An antibody Fv against TusB, one replacement at a time

The starting design was an antibody Fv that sat across helices, strands and loops of the sulfurtransferase complex subunit TusB from Methylovulum. Every structure and binding effect here was computed, not measured.

The target sequence: MLQLIFQTPPDAAVLARIGAGDDVVFLDGAVLGLLKNSRWVQEISRLTGACQVFALADDLQIRGLAQADLVAGLALVDYAGLVALTIKNTVTQSWS

The starting design, numbered sequentially along each chain: VH: EVTLKESGPALVKPTQTLTLTCTFSGFPSSLGFGVLGWIRQPPGKALEWLANIQSIDEKTYNPSLKNRLTISKDTSKNQVVLTMTNMDPVDTATYYCARTTIAGIDVWGQGTMVTVSS VL: DIQMTQSPSSLSASVGDRVTITCLASEDISSALAWYQQKPGKAPKLLIYAADYLHSGVPSRFSGSGSGTDYTLTISSLQPEDFATYYCQQAYTYVYTFGGGTKVEIK

Structure prediction before any mutation:
Amino acid sequence: MLQLIFQTPPDAAVLARIGAGDDVVFLDGAVLGLLKNSRWVQEISRLTGACQVFALADDLQIRGLAQADLVAGLALVDYAGLVALTIKNTVTQSWS
Amino acid sequence: EVTLKESGPALVKPTQTLTLTCTFSGFPSSLGFGVLGWIRQPPGKALEWLANIQSIDEKTYNPSLKNRLTISKDTSKNQVVLTMTNMDPVDTATYYCARTTIAGIDVWGQGTMVTVSS
Amino acid sequence: DIQMTQSPSSLSASVGDRVTITCLASEDISSALAWYQQKPGKAPKLLIYAADYLHSGVPSRFSGSGSGTDYTLTISSLQPEDFATYYCQQAYTYVYTFGGGTKVEIK
Repeated sequence: MLQLIFQTPPDAAVLARIGAGDDVVFLDGAVLGLLKNSRWVQEISRLTGACQVFALADDLQIRGLAQADLVAGLALVDYAGLVALTIKNTVTQSWS
Repeated sequence: EVTLKESGPALVKPTQTLTLTCTFSGFPSSLGFGVLGWIRQPPGKALEWLANIQSIDEKTYNPSLKNRLTISKDTSKNQVVLTMTNMDPVDTATYYCARTTIAGIDVWGQGTMVTVSS
Repeated sequence: DIQMTQSPSSLSASVGDRVTITCLASEDISSALAWYQQKPGKAPKLLIYAADYLHSGVPSRFSGSGSGTDYTLTISSLQPEDFATYYCQQAYTYVYTFGGGTKVEIK
């Protein structure tokens, strides 16, 4: 399943409902939850243990965020990568 | 299943450039889904991170070594390449290809031993 | 860079003992900490991620705890296959740093 996270800040209850093997993409304002000093660092790290976790690079760029500002090891996708994820996954869930 | 395999010379002379290749499999056909990088371990010593590369061609380097390192990818060959210039005997180590996540490093290659000696 | 100080540097223990290894970060790493096991001649293996989550296939005798700057790996009942070197690693910043390792030897 593809999980699209738009919420700012990320909702802990939503993060807890993400299933193992899901692809997760943080978009829009939700990318602010991926800052290295975010209180959500442990919960986001737990997701990468069970899921593939990405941030949309365009949403980071428009906010002036560099890799040094983010939690380490965060995988990035562009719009082409996001389209590939929508094709790979038969079910998509958005959280806003 | 993601697998990583390192290849390169076992012996390098001081001042030469080291080129290491990591061949990966078990990813989707592109690096759009991950971060790959390199870690070394001198004999009997701790691990040292060298560099990472994103599928979108963003790169990070260990600041203490960044002037000597270049990381690149060739997604058509399923390869990530590290070059390290001006090799010295202190650079003798096992070099690992690694997949890096927010959780840390969940996939390691078997490693390749590189000895720097005259 | 975030420095990781690991202790002890080595220890000897008997099969069945509880073993505790500590890792101290030079600044708050918000539980972005991993533990690795490395046997001689082999690549490291991920044991624990996010400070306290077991990686798939890791025996339940391994556990992690801690927060902020102070972290602990515990082996509740040491087995013969557990003698190895253990490393902590912070995953908080992109400049990954590792602890110096703890060599666990069986008496």

VH Gln54 and Ile56 lay along the target strand around Leu76, while VH Ile102 nestled among target Ser45, Thr48, Val71 and Leu74. VL tyrosines met the target helix bearing Arg46 and nearby loops. This design was our first baseline.

The first candidate changed VL serine 30 to proline, and its predicted binding was equivalent to the baseline's. Neither residue at this CDR-L1 position made a lasting contact with TusB, so there was apparently little to gain or lose. Serine stayed.

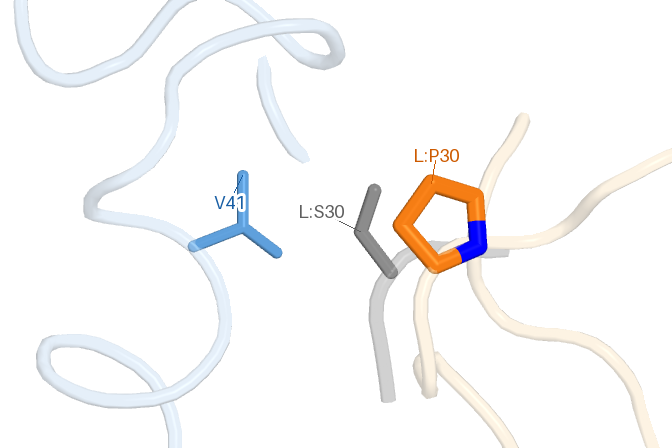
VL serine 30 to proline near target Val41, with the old side chain gray, the new one orange and the target blue. Only one of the repeated predictions is pictured each time, with dashes for its possible hydrogen bonds; the text follows the consensus of the predictions, so the two can differ.

It seemed from the model that VH threonine 101 to histidine, in CDR-H3, left affinity lower. Threonine had only brushed target Thr48, Ala72 and Gly73. Histidine hydrogen-bonded to target Asp78 and touched Ala80, but the pose shifted, and VH Ile102 lost target Ser45, Val71 and Leu74. That lost packing may have outweighed the new bond, and the baseline stood.

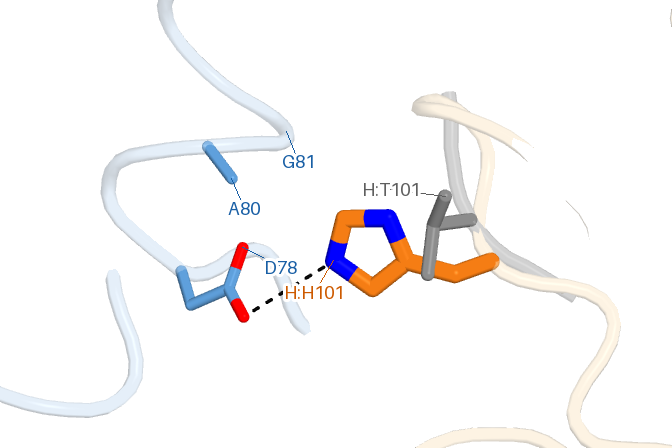
VH threonine 101 to histidine, overlaid in the new pose, with target Asp78, Ala80 and Gly81.

With VH alanine 103 changed to glycine, affinity was expected to stay put. This CDR-H3 position gave up its backbone hydrogen bond to target Thr48, but neighbouring VH Ile102 gained one, perhaps compensating. Alanine was retained.

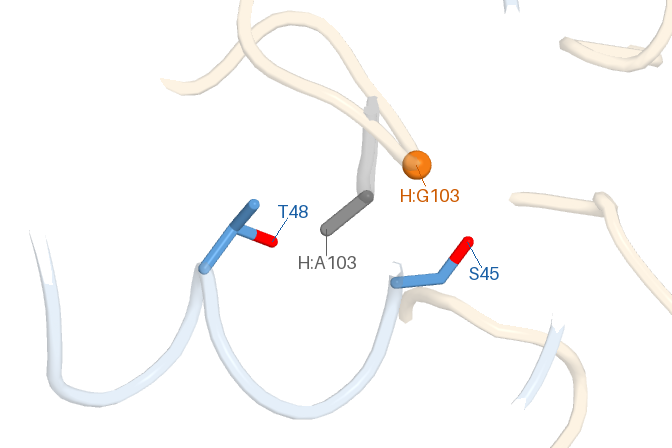
VH alanine 103 to glycine, with target Ser45 and Thr48.

The candidate changing VL tyrosine 53 to aspartate was predicted to bind far less strongly than the baseline. The CDR-L2 tyrosine had rested against target Arg46; with aspartate, the Fv could not be placed reliably. An acid might look a natural partner for arginine, but a broad ring probably suited its long side chain better. Without a trustworthy pose, that remained a guess. Tyrosine stayed.

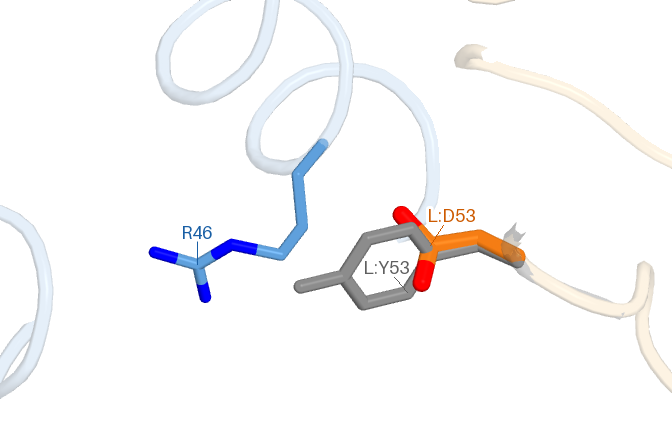
VL tyrosine 53 to aspartate, laid onto the baseline pose, with target Arg46.

Changing VL threonine 93 to valine, in CDR-L3, seemed to leave computed affinity intact. Threonine had grazed target Ala72, whereas the similarly sized, nonpolar valine leaned on target Lys36. The flanking VL tyrosines gained contacts, but VL Tyr94 lost target Ala68, and VL Ala50 lost its hydrogen bond to target Gln42. The exchange looked even and was not adopted.

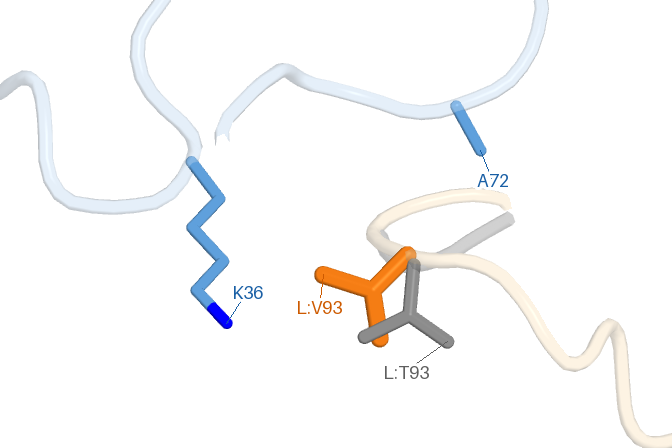
VL threonine 93 to valine, with target Lys36 and Ala72.

Relative to the baseline, VH alanine 103 to serine was predicted to bind about the same. Serine kept the backbone bond to target Thr48, and its hydroxyl added bonds to Thr48 and the Ser45 backbone. Such bonds may only have repaid the cost of taking a hydroxyl out of water. Alanine again remained.

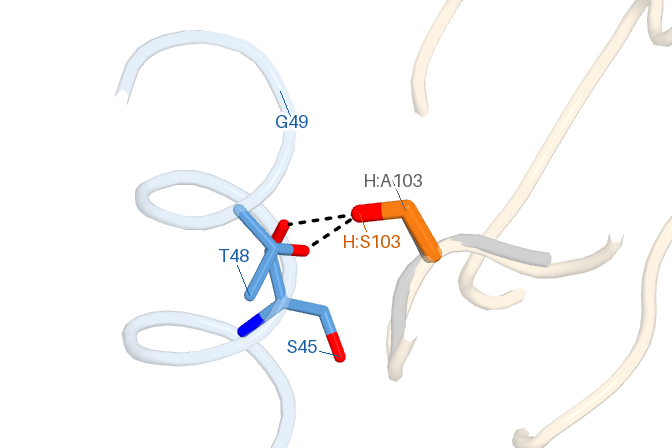
VH alanine 103 to serine, with target Ser45, Thr48 and Gly49.

For VH threonine 101 to lysine, predicted binding came out better than the baseline's. Where threonine had scarcely reached TusB, lysine hydrogen-bonded to the backbone of target Thr48, near the end of a helix. Exposed carbonyl oxygens there would plausibly welcome a long, positively charged side chain. Although VL contacts with target Arg46 and Gln42 were lost, this candidate became the baseline.

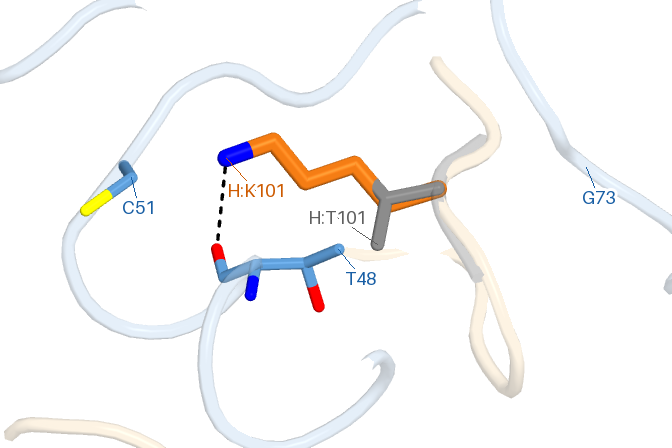
VH threonine 101 to lysine, with target Thr48, Cys51 and Gly73.

It appeared that VH lysine 101 to glutamine left modelled affinity far lower. Glutamine merely skimmed target Thr48, Gln52 and Gly73, without lysine's bond to the backbone. Gains elsewhere, including a bond from VH Gln54 to target Gln67, did not compensate, suggesting that reach or charge mattered. Lysine stayed.

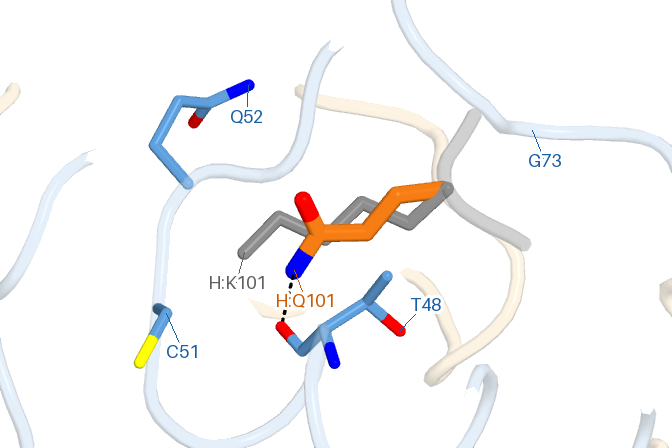
VH lysine 101 to glutamine, with target Thr48, Cys51, Gln52 and Gly73.

When VL serine 30 went to alanine, predicted affinity held steady. Neither side chain engaged the target consistently, much as with proline, and the baseline was unchanged.

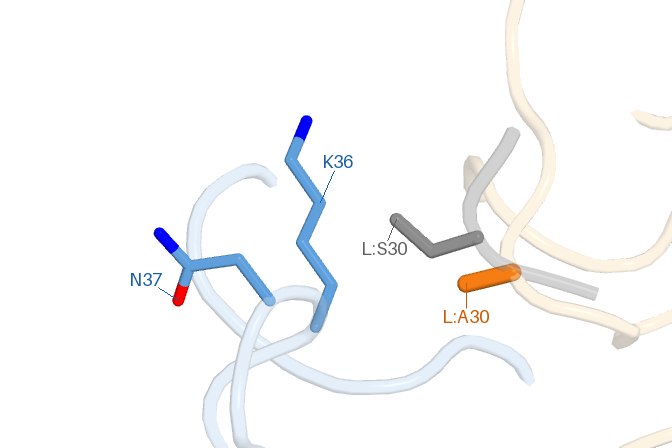
VL serine 30 to alanine, with target Lys36 and Asn37.

The candidate changing VH glutamate 58 to leucine, in CDR-H2, was computed to bind about as strongly as the baseline. Leucine settled against target Gln67, which glutamate had hardly met, but a bond between the backbones of VH Ile102 and target Gly73 disappeared. The two effects may have cancelled, and glutamate was kept.

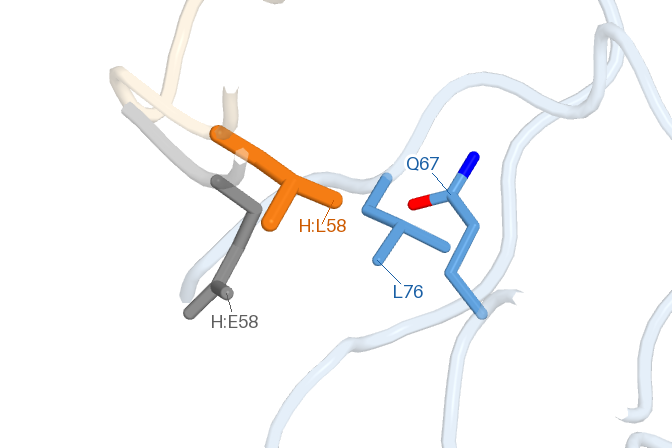
VH glutamate 58 to leucine, with target Gln67 and Leu76.

Compared with the baseline, VH glutamine 54 to isoleucine was expected to bind far worse. This CDR-H2 glutamine had hydrogen-bonded to the backbone of target Leu74 and Leu76 while lying against Ala75 and Leu76. Isoleucine's side chain could offer no such bonds, which probably explained why the pose shifted, leaving it only faint contact with target Gln61 and Ile62. The replacement was dropped.

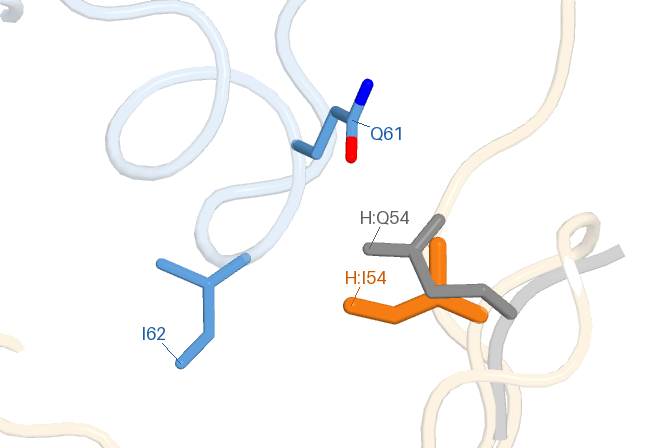
VH glutamine 54 to isoleucine, overlaid in the new pose, with target Gln61 and Ile62.

For VH lysine 101 to serine, the prediction was far worse than for the baseline. Like the earlier threonine, serine just brushed target Thr48, Ala72 and Gly73, presumably too short to reproduce lysine's hydrogen bond. VH Ile102 also lost its backbone bond to target Gly73. Lysine was retained.

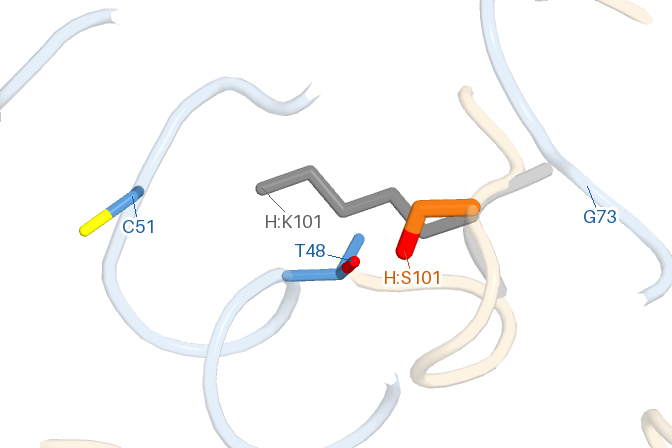
VH lysine 101 to serine, with target Thr48, Cys51 and Gly73.

It seemed that VH glutamine 54 to valine left predicted affinity much lower. Glutamine's bonds to the target backbone vanished, and valine found no stable contact in their place. Together with isoleucine, this suggested that the site wanted a polar partner for its backbone, however greasy its leucines looked. Glutamine stayed.

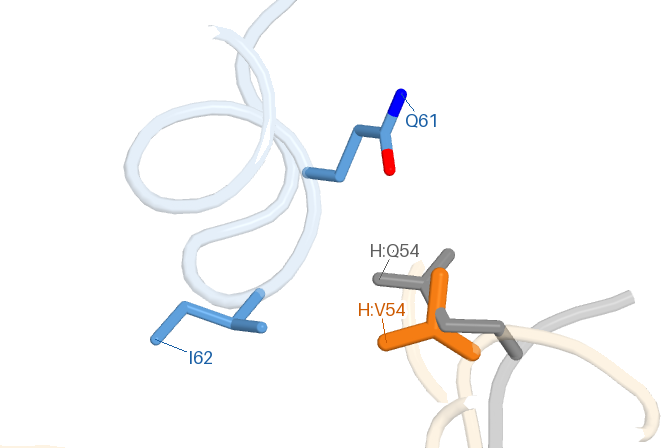
VH glutamine 54 to valine, overlaid in the new pose, with target Gln61 and Ile62.

With VL tyrosine 94 changed to alanine, affinity was expected to decrease. The CDR-L3 ring had covered target Ala68, while alanine only grazed target Ala72. New VL contacts with target Gln42 and Arg46 apparently could not make up for the missing surface, so tyrosine remained.

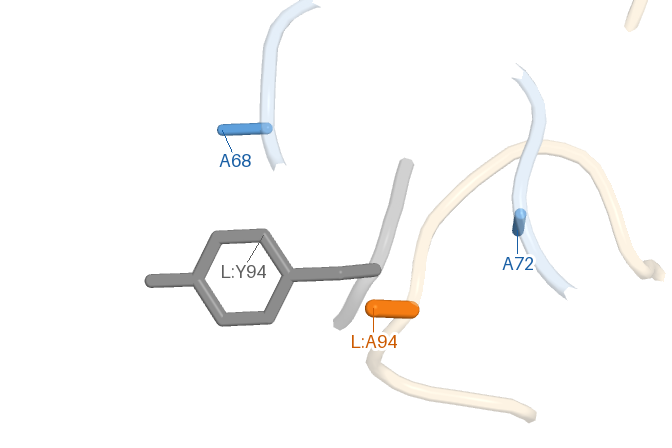
VL tyrosine 94 to alanine, with target Ala68 and Ala72.

The candidate changing VH glycine 32 to valine was predicted to bind more strongly than the baseline. Glycine had made no persistent contact from CDR-H1, whereas valine fitted against target Phe54, Gly81 and Leu85, probably burying a hydrophobic patch between strand and helix. VH Leu31 traded target Leu85 for Ala80, and VH Pro28 gained target Lys88. This replacement was carried forward.

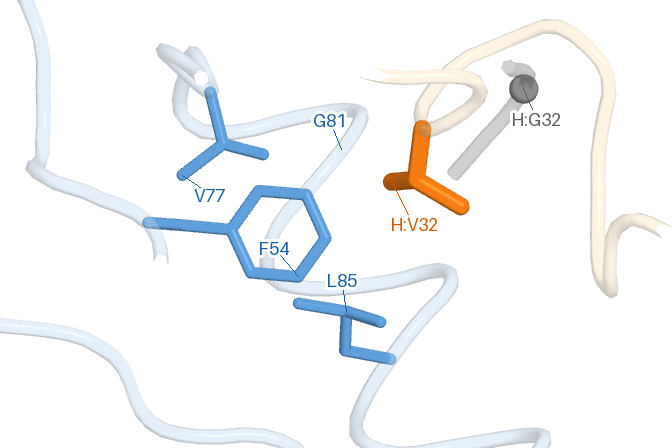
VH glycine 32 to valine, overlaid in the new pose, with target Phe54, Val77, Gly81 and Leu85.

The best design overall thus combined VH threonine 101 to lysine with VH glycine 32 to valine. It was predicted to bind far better than the start, through a confidently modelled interface.

Its sequence: VH: EVTLKESGPALVKPTQTLTLTCTFSGFPSSLVFGVLGWIRQPPGKALEWLANIQSIDEKTYNPSLKNRLTISKDTSKNQVVLTMTNMDPVDTATYYCARTKIAGIDVWGQGTMVTVSS VL: DIQMTQSPSSLSASVGDRVTITCLASEDISSALAWYQQKPGKAPKLLIYAADYLHSGVPSRFSGSGSGTDYTLTISSLQPEDFATYYCQQAYTYVYTFGGGTKVEIK

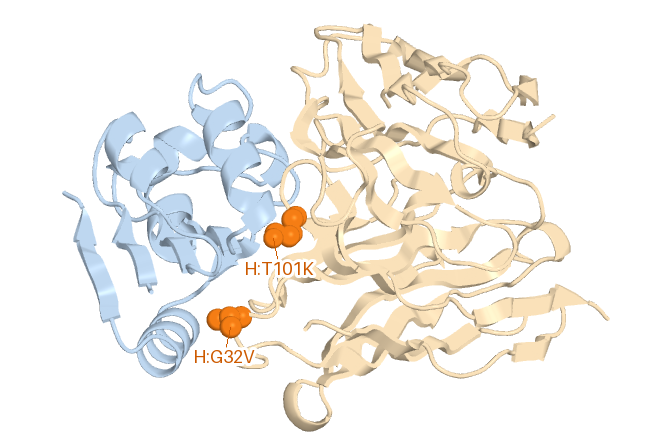
The final complex, with TusB pale blue, the Fv pale orange, and VH Val32 and Lys101 as orange spheres.

So what did this target want? The predictions favored polar side chains that reached its backbone: glutamine at VH 54 for target Leu74 and Leu76, and lysine at VH 101 for target Thr48 and, in the final model, Cys51. They also favored a compact hydrophobic residue at VH 32, and tyrosine rings at VL 53 and 94 against target Arg46 and Ala68. VH Ile56, VH Ile102 and VL Tyr96 contributed contacts too, though none was varied. The replacements tried at VL 30 and 93 and VH 58 and 103 made little difference. What the predictions warned against was a branched hydrocarbon at VH 54, a shorter side chain or a histidine ring at VH 101, and trading those VL tyrosines for something small or acidic.